Designing a nanobody against human BTBD19

A histidine sits beside an arginine on a loop of human BTB/POZ domain-containing protein 19 (BTBD19), with acidic residues nearby. This patch is the target of the nanobody examined here. All structures and binding effects described are computed, and none has been measured.

Target sequence: MEPLGLVVHGKAEPFSAALRSLVNNPRYSDVCFVVGQERQEVFAHRCLLACRCNFFQRLLGTEPGPGVPSPVVLSTVPTEAFLAVLEFLYTNSVKLYRHSVLEVLTAAVEYGLEELRELCLQFVVKVLDVDLVCEALQVAVTFGLGQLQERCVAFIEAHSQEALRTRGFLELSAAALLPLLRSDKLCVDEAELVRAARSWARVGAAVLERPVAEVAAPVVKELRLALLAPAELSALEEQNRQEPLIPVEQIVEAWKCHALRRGDEARGAPCRRRRGTLPREHHRFLDLSFK

Starting binder: EVQLVESGGGLVQAGGSLRLFCAASGFTVSDNWMAWLRQAPGKRREWVAAIYSEGSTDYVDSVKDRFTISRDNAKNTVSLQMNSLKPEDTAIYFCARRGYEWPLGYHVYDHWGQGTQVTVSS

Structure prediction before any mutation:
Amino acid sequence: MEPLGLVVHGKAEPFSAALRSLVNNPRYSDVCFVVGQERQEVFAHRCLLACRCNFFQRLLGTEPGPGVPSPVVLSTVPTEAFLAVLEFLYTNSVKLYRHSVLEVLTAAVEYGLEELRELCLQFVVKVLDVDLVCEALQVAVTFGLGQLQERCVAFIEAHSQEALRTRGFLELSAAALLPLLRSDKLCVDEAELVRAARSWARVGAAVLERPVAEVAAPVVKELRLALLAPAELSALEEQNRQEPLIPVEQIVEAWKCHALRRGDEARGAPCRRRRGTLPREHHRFLDLSFK
Amino acid sequence: EVQLVESGGGLVQAGGSLRLFCAASGFTVSDNWMAWLRQAPGKRREWVAAIYSEGSTDYVDSVKDRFTISRDNAKNTVSLQMNSLKPEDTAIYFCARRGYEWPLGYHVYDHWGQGTQVTVSS
């Protein structure tokens, strides 16, 4: 038996361009979204959304309701990212930009668009820099994107001083900050890391209208105070009296490490040096750390 | 207080040029991602150009190679040089600072200027 049919293909770009012309176009549209905090109207076509995306299939149902359709409100996605999602759904392609890729990635995750998510991840890694990395880390932690999280942590480990000074660092959640504070590979001295943690906690305190110490509580035990010299610990105690950041008990444990000259009493991480730890005389008594 | 003030708009013939300025106060321009957006009559506000903290830039395709975003750190200003203007560039142009909603990463512009009108006659 010989096959009688042949699959033939038209040119892809004219097909894609025709579909692109329908993005946010009221012609033939059967749904209107109100998108973002700007509440911008975006016109769309149910058939393209539902066939390409299970999220939209469930959101929109199988048929439009009777009468004049009510707008569908999508308040949490920026319009720029939503339009990028529509372009991808309509044409199977979209141009990504550094200023908006994290919002497009977030939308791809929330809408269950696995291919777009992977393409956004590849782009984020390609354009990753000091100014993007903390926001990318936050997205990775929020959505459990393990590969992106590992790449962001590695980047920050290699560019620690610059990254810790960014606005993105100051706006990390505690959950996103923890992987950084647990890293032995940070290229920053512990005295500077304590200052960075205080700056971070001040931003959170102002936003949440809570004491700095409450904001810092989930993360401060990851600070390795035993690495500080006695003069530095004394200065920290004075700063802590004026603006509490670190529980007194944690400072006391660091003093005990000095007095007893025993790093093993700190139960590992609190006395283990990081790649960027500057030397102090007492570190010779703590030099039992691995890695 | 954070404030953004745009200026430099006006009426220009097609093919002409304008330079927009954005004076910032209450924060340092070079520590932030800054953008120009525009809103044509009856249309949504759309992103046009961005300048990042380290000085690199991005542009929407329709203005690439015609518009140049830049900044002057000494004056704490952002500029948009617009060349080869077309009637479709007619819009109110806004300077914006990229915001970040703590503690979760949701990227919005958190401060806007009042806008400056650019009108390109055919």

Numbering runs sequentially along each chain rather than following an antibody scheme. Each design makes swaps in the incumbent, the best binder so far.

1. Problem: Binder Tyr52, in CDR2, rests against target Arg98 and His99 and hydrogen-bonds to the His99 backbone. What does Tyr52His do? Solution: The design is predicted to bind worse, so the starting binder stays. No reliable pose emerges, but histidine may be too short to replace tyrosine here.

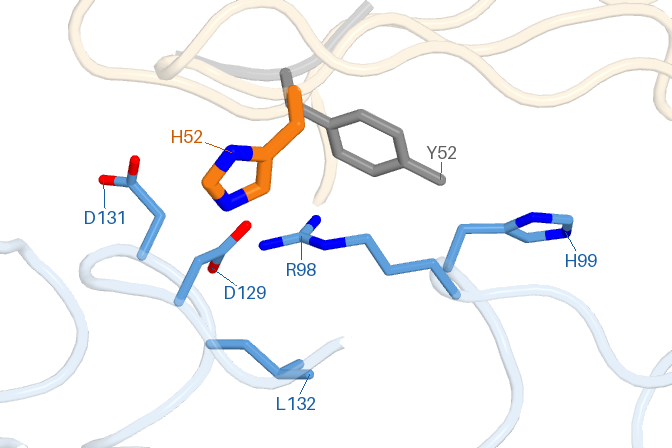
Tyr52His near target Arg98 and His99, with the old side chain gray, the new one orange and target residues blue. These views use one predicted model apiece and draw its polar contacts as dashes; a bond that most other predictions lack is treated as absent in the text.

2. Problem: Glu54 in CDR2 forms a salt bridge with target Arg98, lies near target Asp129 and Asp131, and hydrogen-bonds to Asp131 through its backbone. How does Glu54Gly fare? Solution: Predicted binding is greatly improved, making this the incumbent. Glycine keeps the backbone bond, and binder Tyr52 and Ser56 now also reach Asp131. Relief from charge repulsion probably outweighs the lost salt bridge.

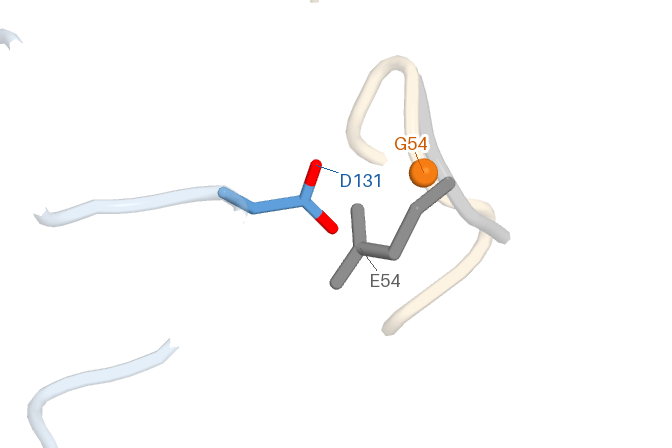
Glu54Gly beside target Asp131, with the old binder overlaid on the new pose.

3. Problem: In CDR2, Ala50 has no steady target contact, while Asp58 lies against target Arg98 in a salt bridge. What follows from Ala50Val + Asp58Gln? Solution: The pair is predicted to weaken binding sharply and is dropped. The binder cannot be placed with confidence. Losing the salt bridge is a plausible cause, though the two swaps' effects cannot be separated.

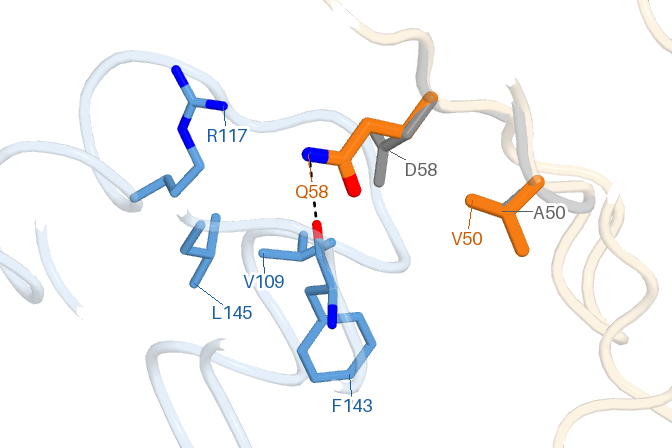
Ala50Val + Asp58Gln with target Val109, Arg117, Phe143 and Leu145, the old binder overlaid on the new pose.

4. Problem: Asn32 in CDR1 hydrogen-bonds to target Arg167. What happens with Asn32Gly? Solution: Predicted binding is essentially unchanged, and Asn32 stays. The bond disappears, but gains elsewhere, such as binder Trp33 meeting target Leu132, may compensate.

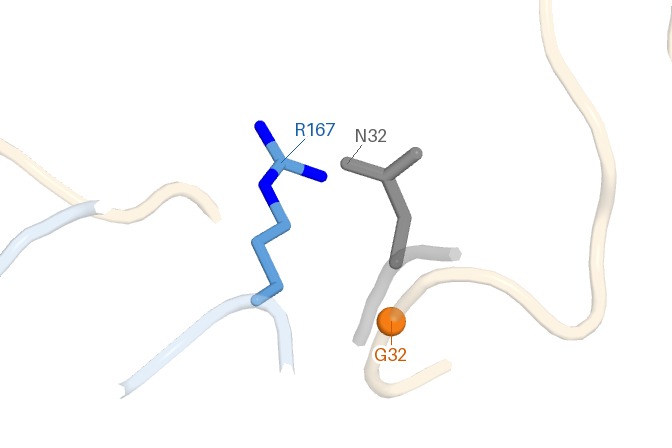
Asn32Gly beside target Arg167.

5. Problem: Binder Ala50 lacks a steady partner, and His107 in CDR3 hydrogen-bonds through its backbone to target Glu103. How does Ala50Phe + His107Arg compare? Solution: It outperforms the incumbent in silico, and both swaps carry forward. Phe50 presses against target His99, while Arg107 keeps the backbone bond and adds a salt bridge to target Glu135. The aromatic packing, the complementary charge or both could be responsible.

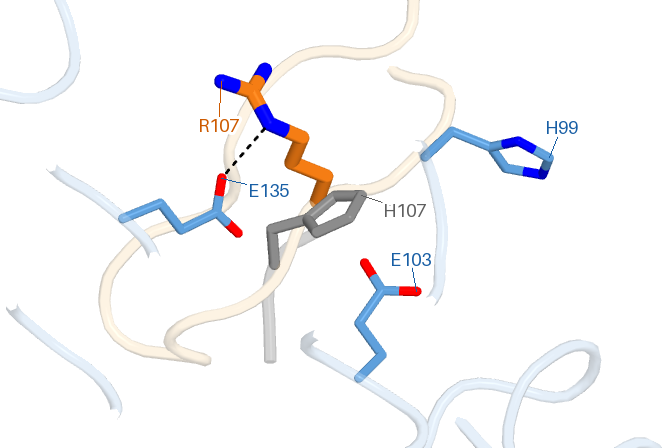
His107Arg with target His99, Glu103 and Glu135.

6. Problem: Trp102 in CDR3 leans on Glu171 in a target helix. What is the effect of Trp102His? Solution: The design is predicted to bind about as well, so Trp102 remains. Histidine settles against target Gln138 instead, perhaps trading one contact for a comparable one.

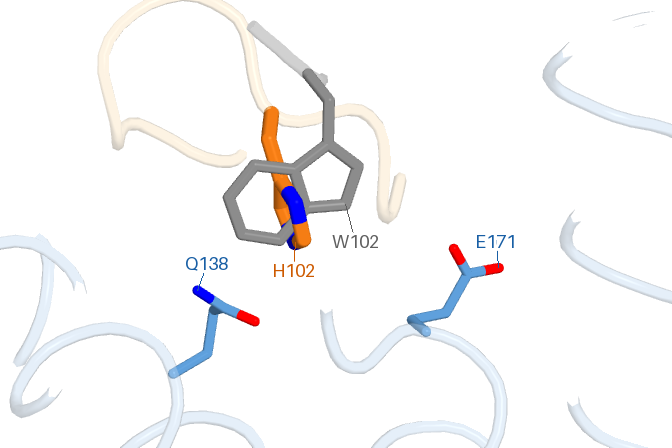
Trp102His with target Gln138 and Glu171, the old binder overlaid on the new pose.

7. Problem: Glu101 in CDR3 makes no lasting contact with the target. What does Glu101Asn do? Solution: This design is predicted to bind more tightly and becomes the incumbent. Asparagine has no steady partner either, so contacts do not explain the gain. Removing a negative charge may reduce longer-range repulsion from this acidic surface.

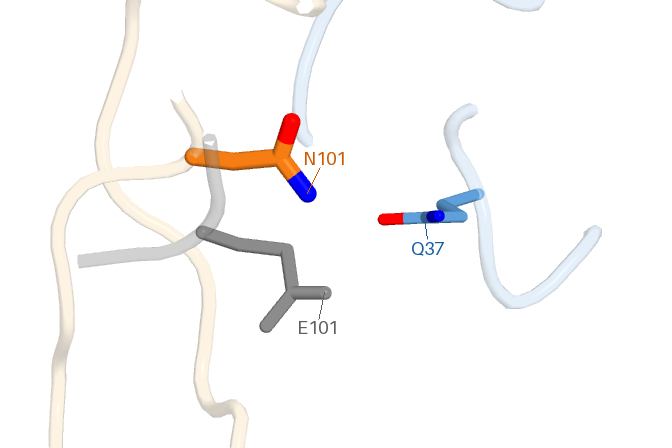
Glu101Asn with target Gln37.

8. Problem: Trp33 in CDR1 lies against target His99 and Leu132. How does Trp33Phe fare? Solution: Predicted binding stays about level, and the incumbent holds. The smaller ring meets target Glu135 and Arg167 instead, apparently an even exchange.

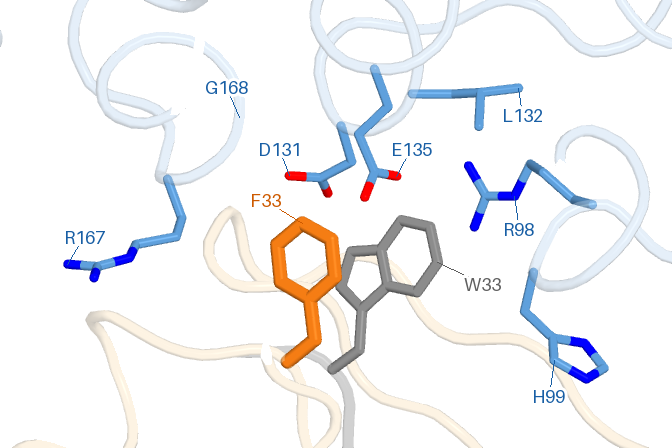
Trp33Phe among target His99, Leu132, Glu135 and Arg167.

9. Problem: Binder Trp33 still touches target His99 and Leu132. What about Trp33Tyr, which brings a hydroxyl group? Solution: No clear change in binding is predicted, and the swap is set aside. Tyrosine contacts target Glu135 and Arg167 and hydrogen-bonds to the glutamate. Losses elsewhere, including the salt bridge from binder Arg98 to target Glu103, may offset this.

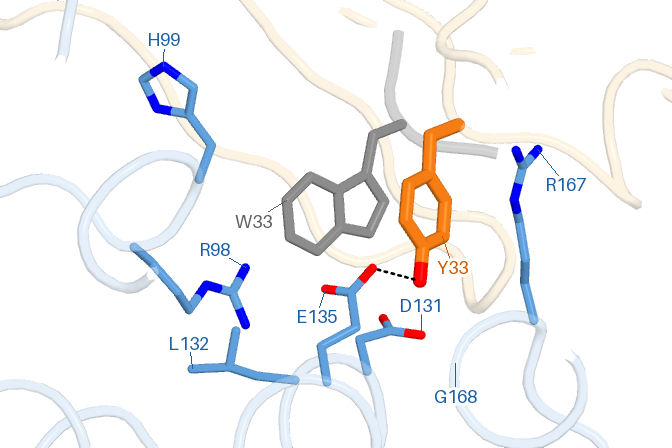
Trp33Tyr among target His99, Leu132, Glu135 and Arg167.

10. Problem: Trp33His replaces the same tryptophan, next to target His99 and Leu132, with a small polar ring. What results? Solution: The swap is predicted to strengthen binding and is kept. Histidine hydrogen-bonds to target Glu135 and rests on target Arg167. Tyrosine does both too, and both designs lose the same salt bridge, so these contacts cannot explain the difference. The more compact ring may fit better between the charged side chains.

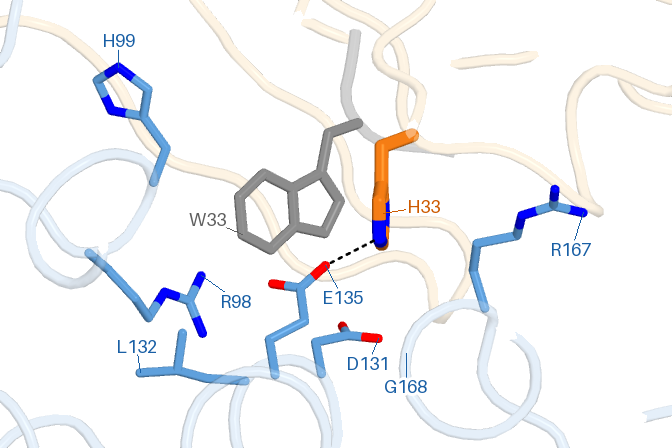
Trp33His among target His99, Leu132, Glu135 and Arg167.

11. Problem: Leu104 in CDR3 grazes target Ser75 and Thr76. What does Leu104Lys do? Solution: It roughly matches the incumbent in silico and is not adopted. Lysine only brushes target Thr76, Thr106 and Glu110, so this position probably contributes little with either side chain.

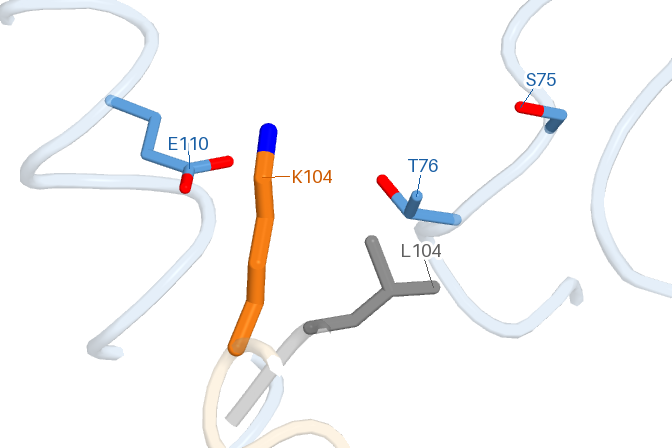
Leu104Lys near target Ser75, Thr76 and Glu110.

12. Problem: Binder Tyr52 now touches target Arg98, His99 and Asp131 and still bonds to the His99 backbone. How does Tyr52Gln compare? Solution: Predicted binding is greatly reduced, and tyrosine stays. Glutamine keeps only the Asp131 contact, while binder Ser56, Thr57 and Asp58 lose their bonds to target Arg98. Together with Tyr52His, this suggests that tyrosine's large ring and hydroxyl hold CDR2 against the target loop.

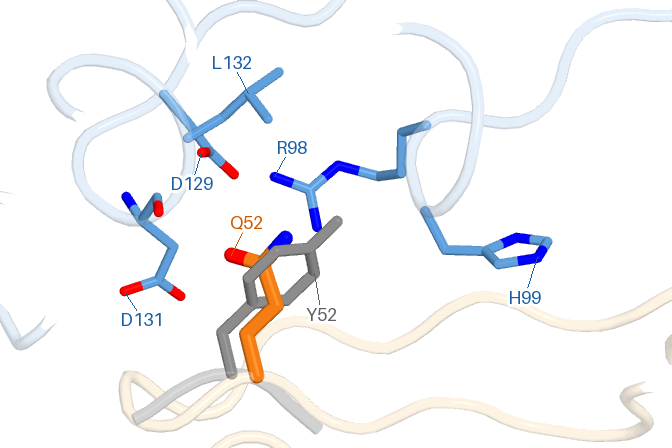
Tyr52Gln near target Arg98, His99 and Asp131.

13. Problem: Binder Arg107 forms salt bridges with target Glu103 and Glu135, touches target Leu102 and hydrogen-bonds to the backbone of target His99. What happens with Arg107Asn? Solution: The design underperforms in silico, so arginine is retained. The pose shifts, asparagine bonds to target Gln37, and binder His33 loses its bond to Glu135. A short, neutral side chain probably cannot bridge the two glutamates.

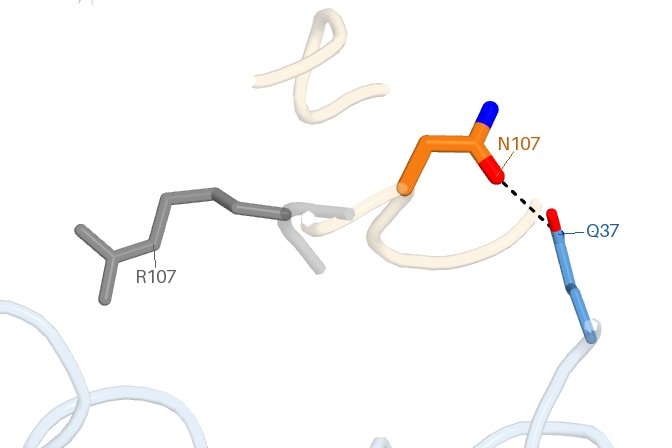
Arg107Asn with target Gln37, the old binder overlaid on the new pose.

14. Problem: Binder Asp58 sits against target Arg98 and pairs with its charge. What is the effect of Asp58Trp? Solution: The design is predicted to bind far more weakly, and the incumbent stands. Its pose is too uncertain to interpret. Tryptophan adds bulk and, like the earlier glutamine, removes the negative charge, which suggests that the salt bridge matters.

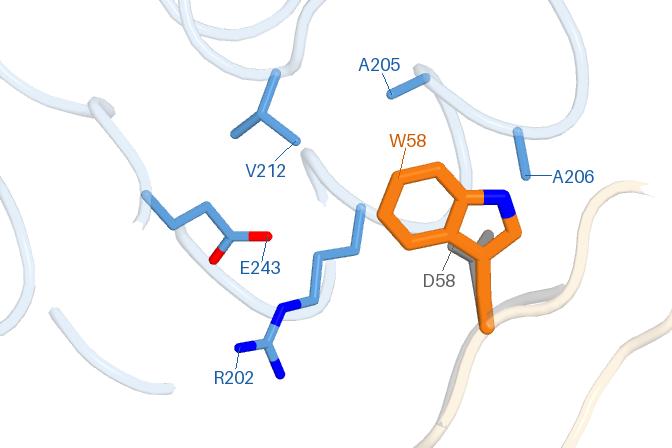
Asp58Trp with target Arg202, Ala205, Ala206, Val212 and Glu243, the old binder overlaid on the new pose.

The best overall is design 10, which carries Trp33His + Ala50Phe + Glu54Gly + Glu101Asn + His107Arg and is predicted to bind far better than the starting binder.

Final binder: EVQLVESGGGLVQAGGSLRLFCAASGFTVSDNHMAWLRQAPGKRREWVAFIYSGGSTDYVDSVKDRFTISRDNAKNTVSLQMNSLKPEDTAIYFCARRGYNWPLGYRVYDHWGQGTQVTVSS

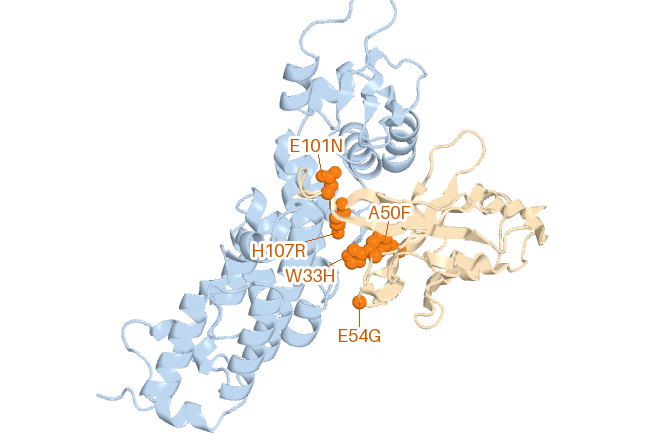
The final complex, with the target pale blue, the binder pale orange and side chains that differ from the start as orange spheres.

The predictions favor a binder that grips the target's Arg98 and His99 loop with tyrosine at position 52 and aspartate at 58. Facing the acidic helices, they favor a long, positive arginine at 107 for target Glu103 and Glu135, and a compact, polar histidine at 33. Binder Phe50 adds packing against target His99, though its separate contribution is untested. Binder positions 32, 102 and 104 tolerate the swaps tried.

The models disfavor replacing binder Tyr52 with smaller polar residues, Asp58 with a bulky neutral one or Arg107 with a short neutral one. They also prefer glycine at 54 and asparagine at 101 to glutamate. On this target, negative charge appears useful opposite a basic partner, but best avoided where acidic neighbors crowd it or it has no partner at all.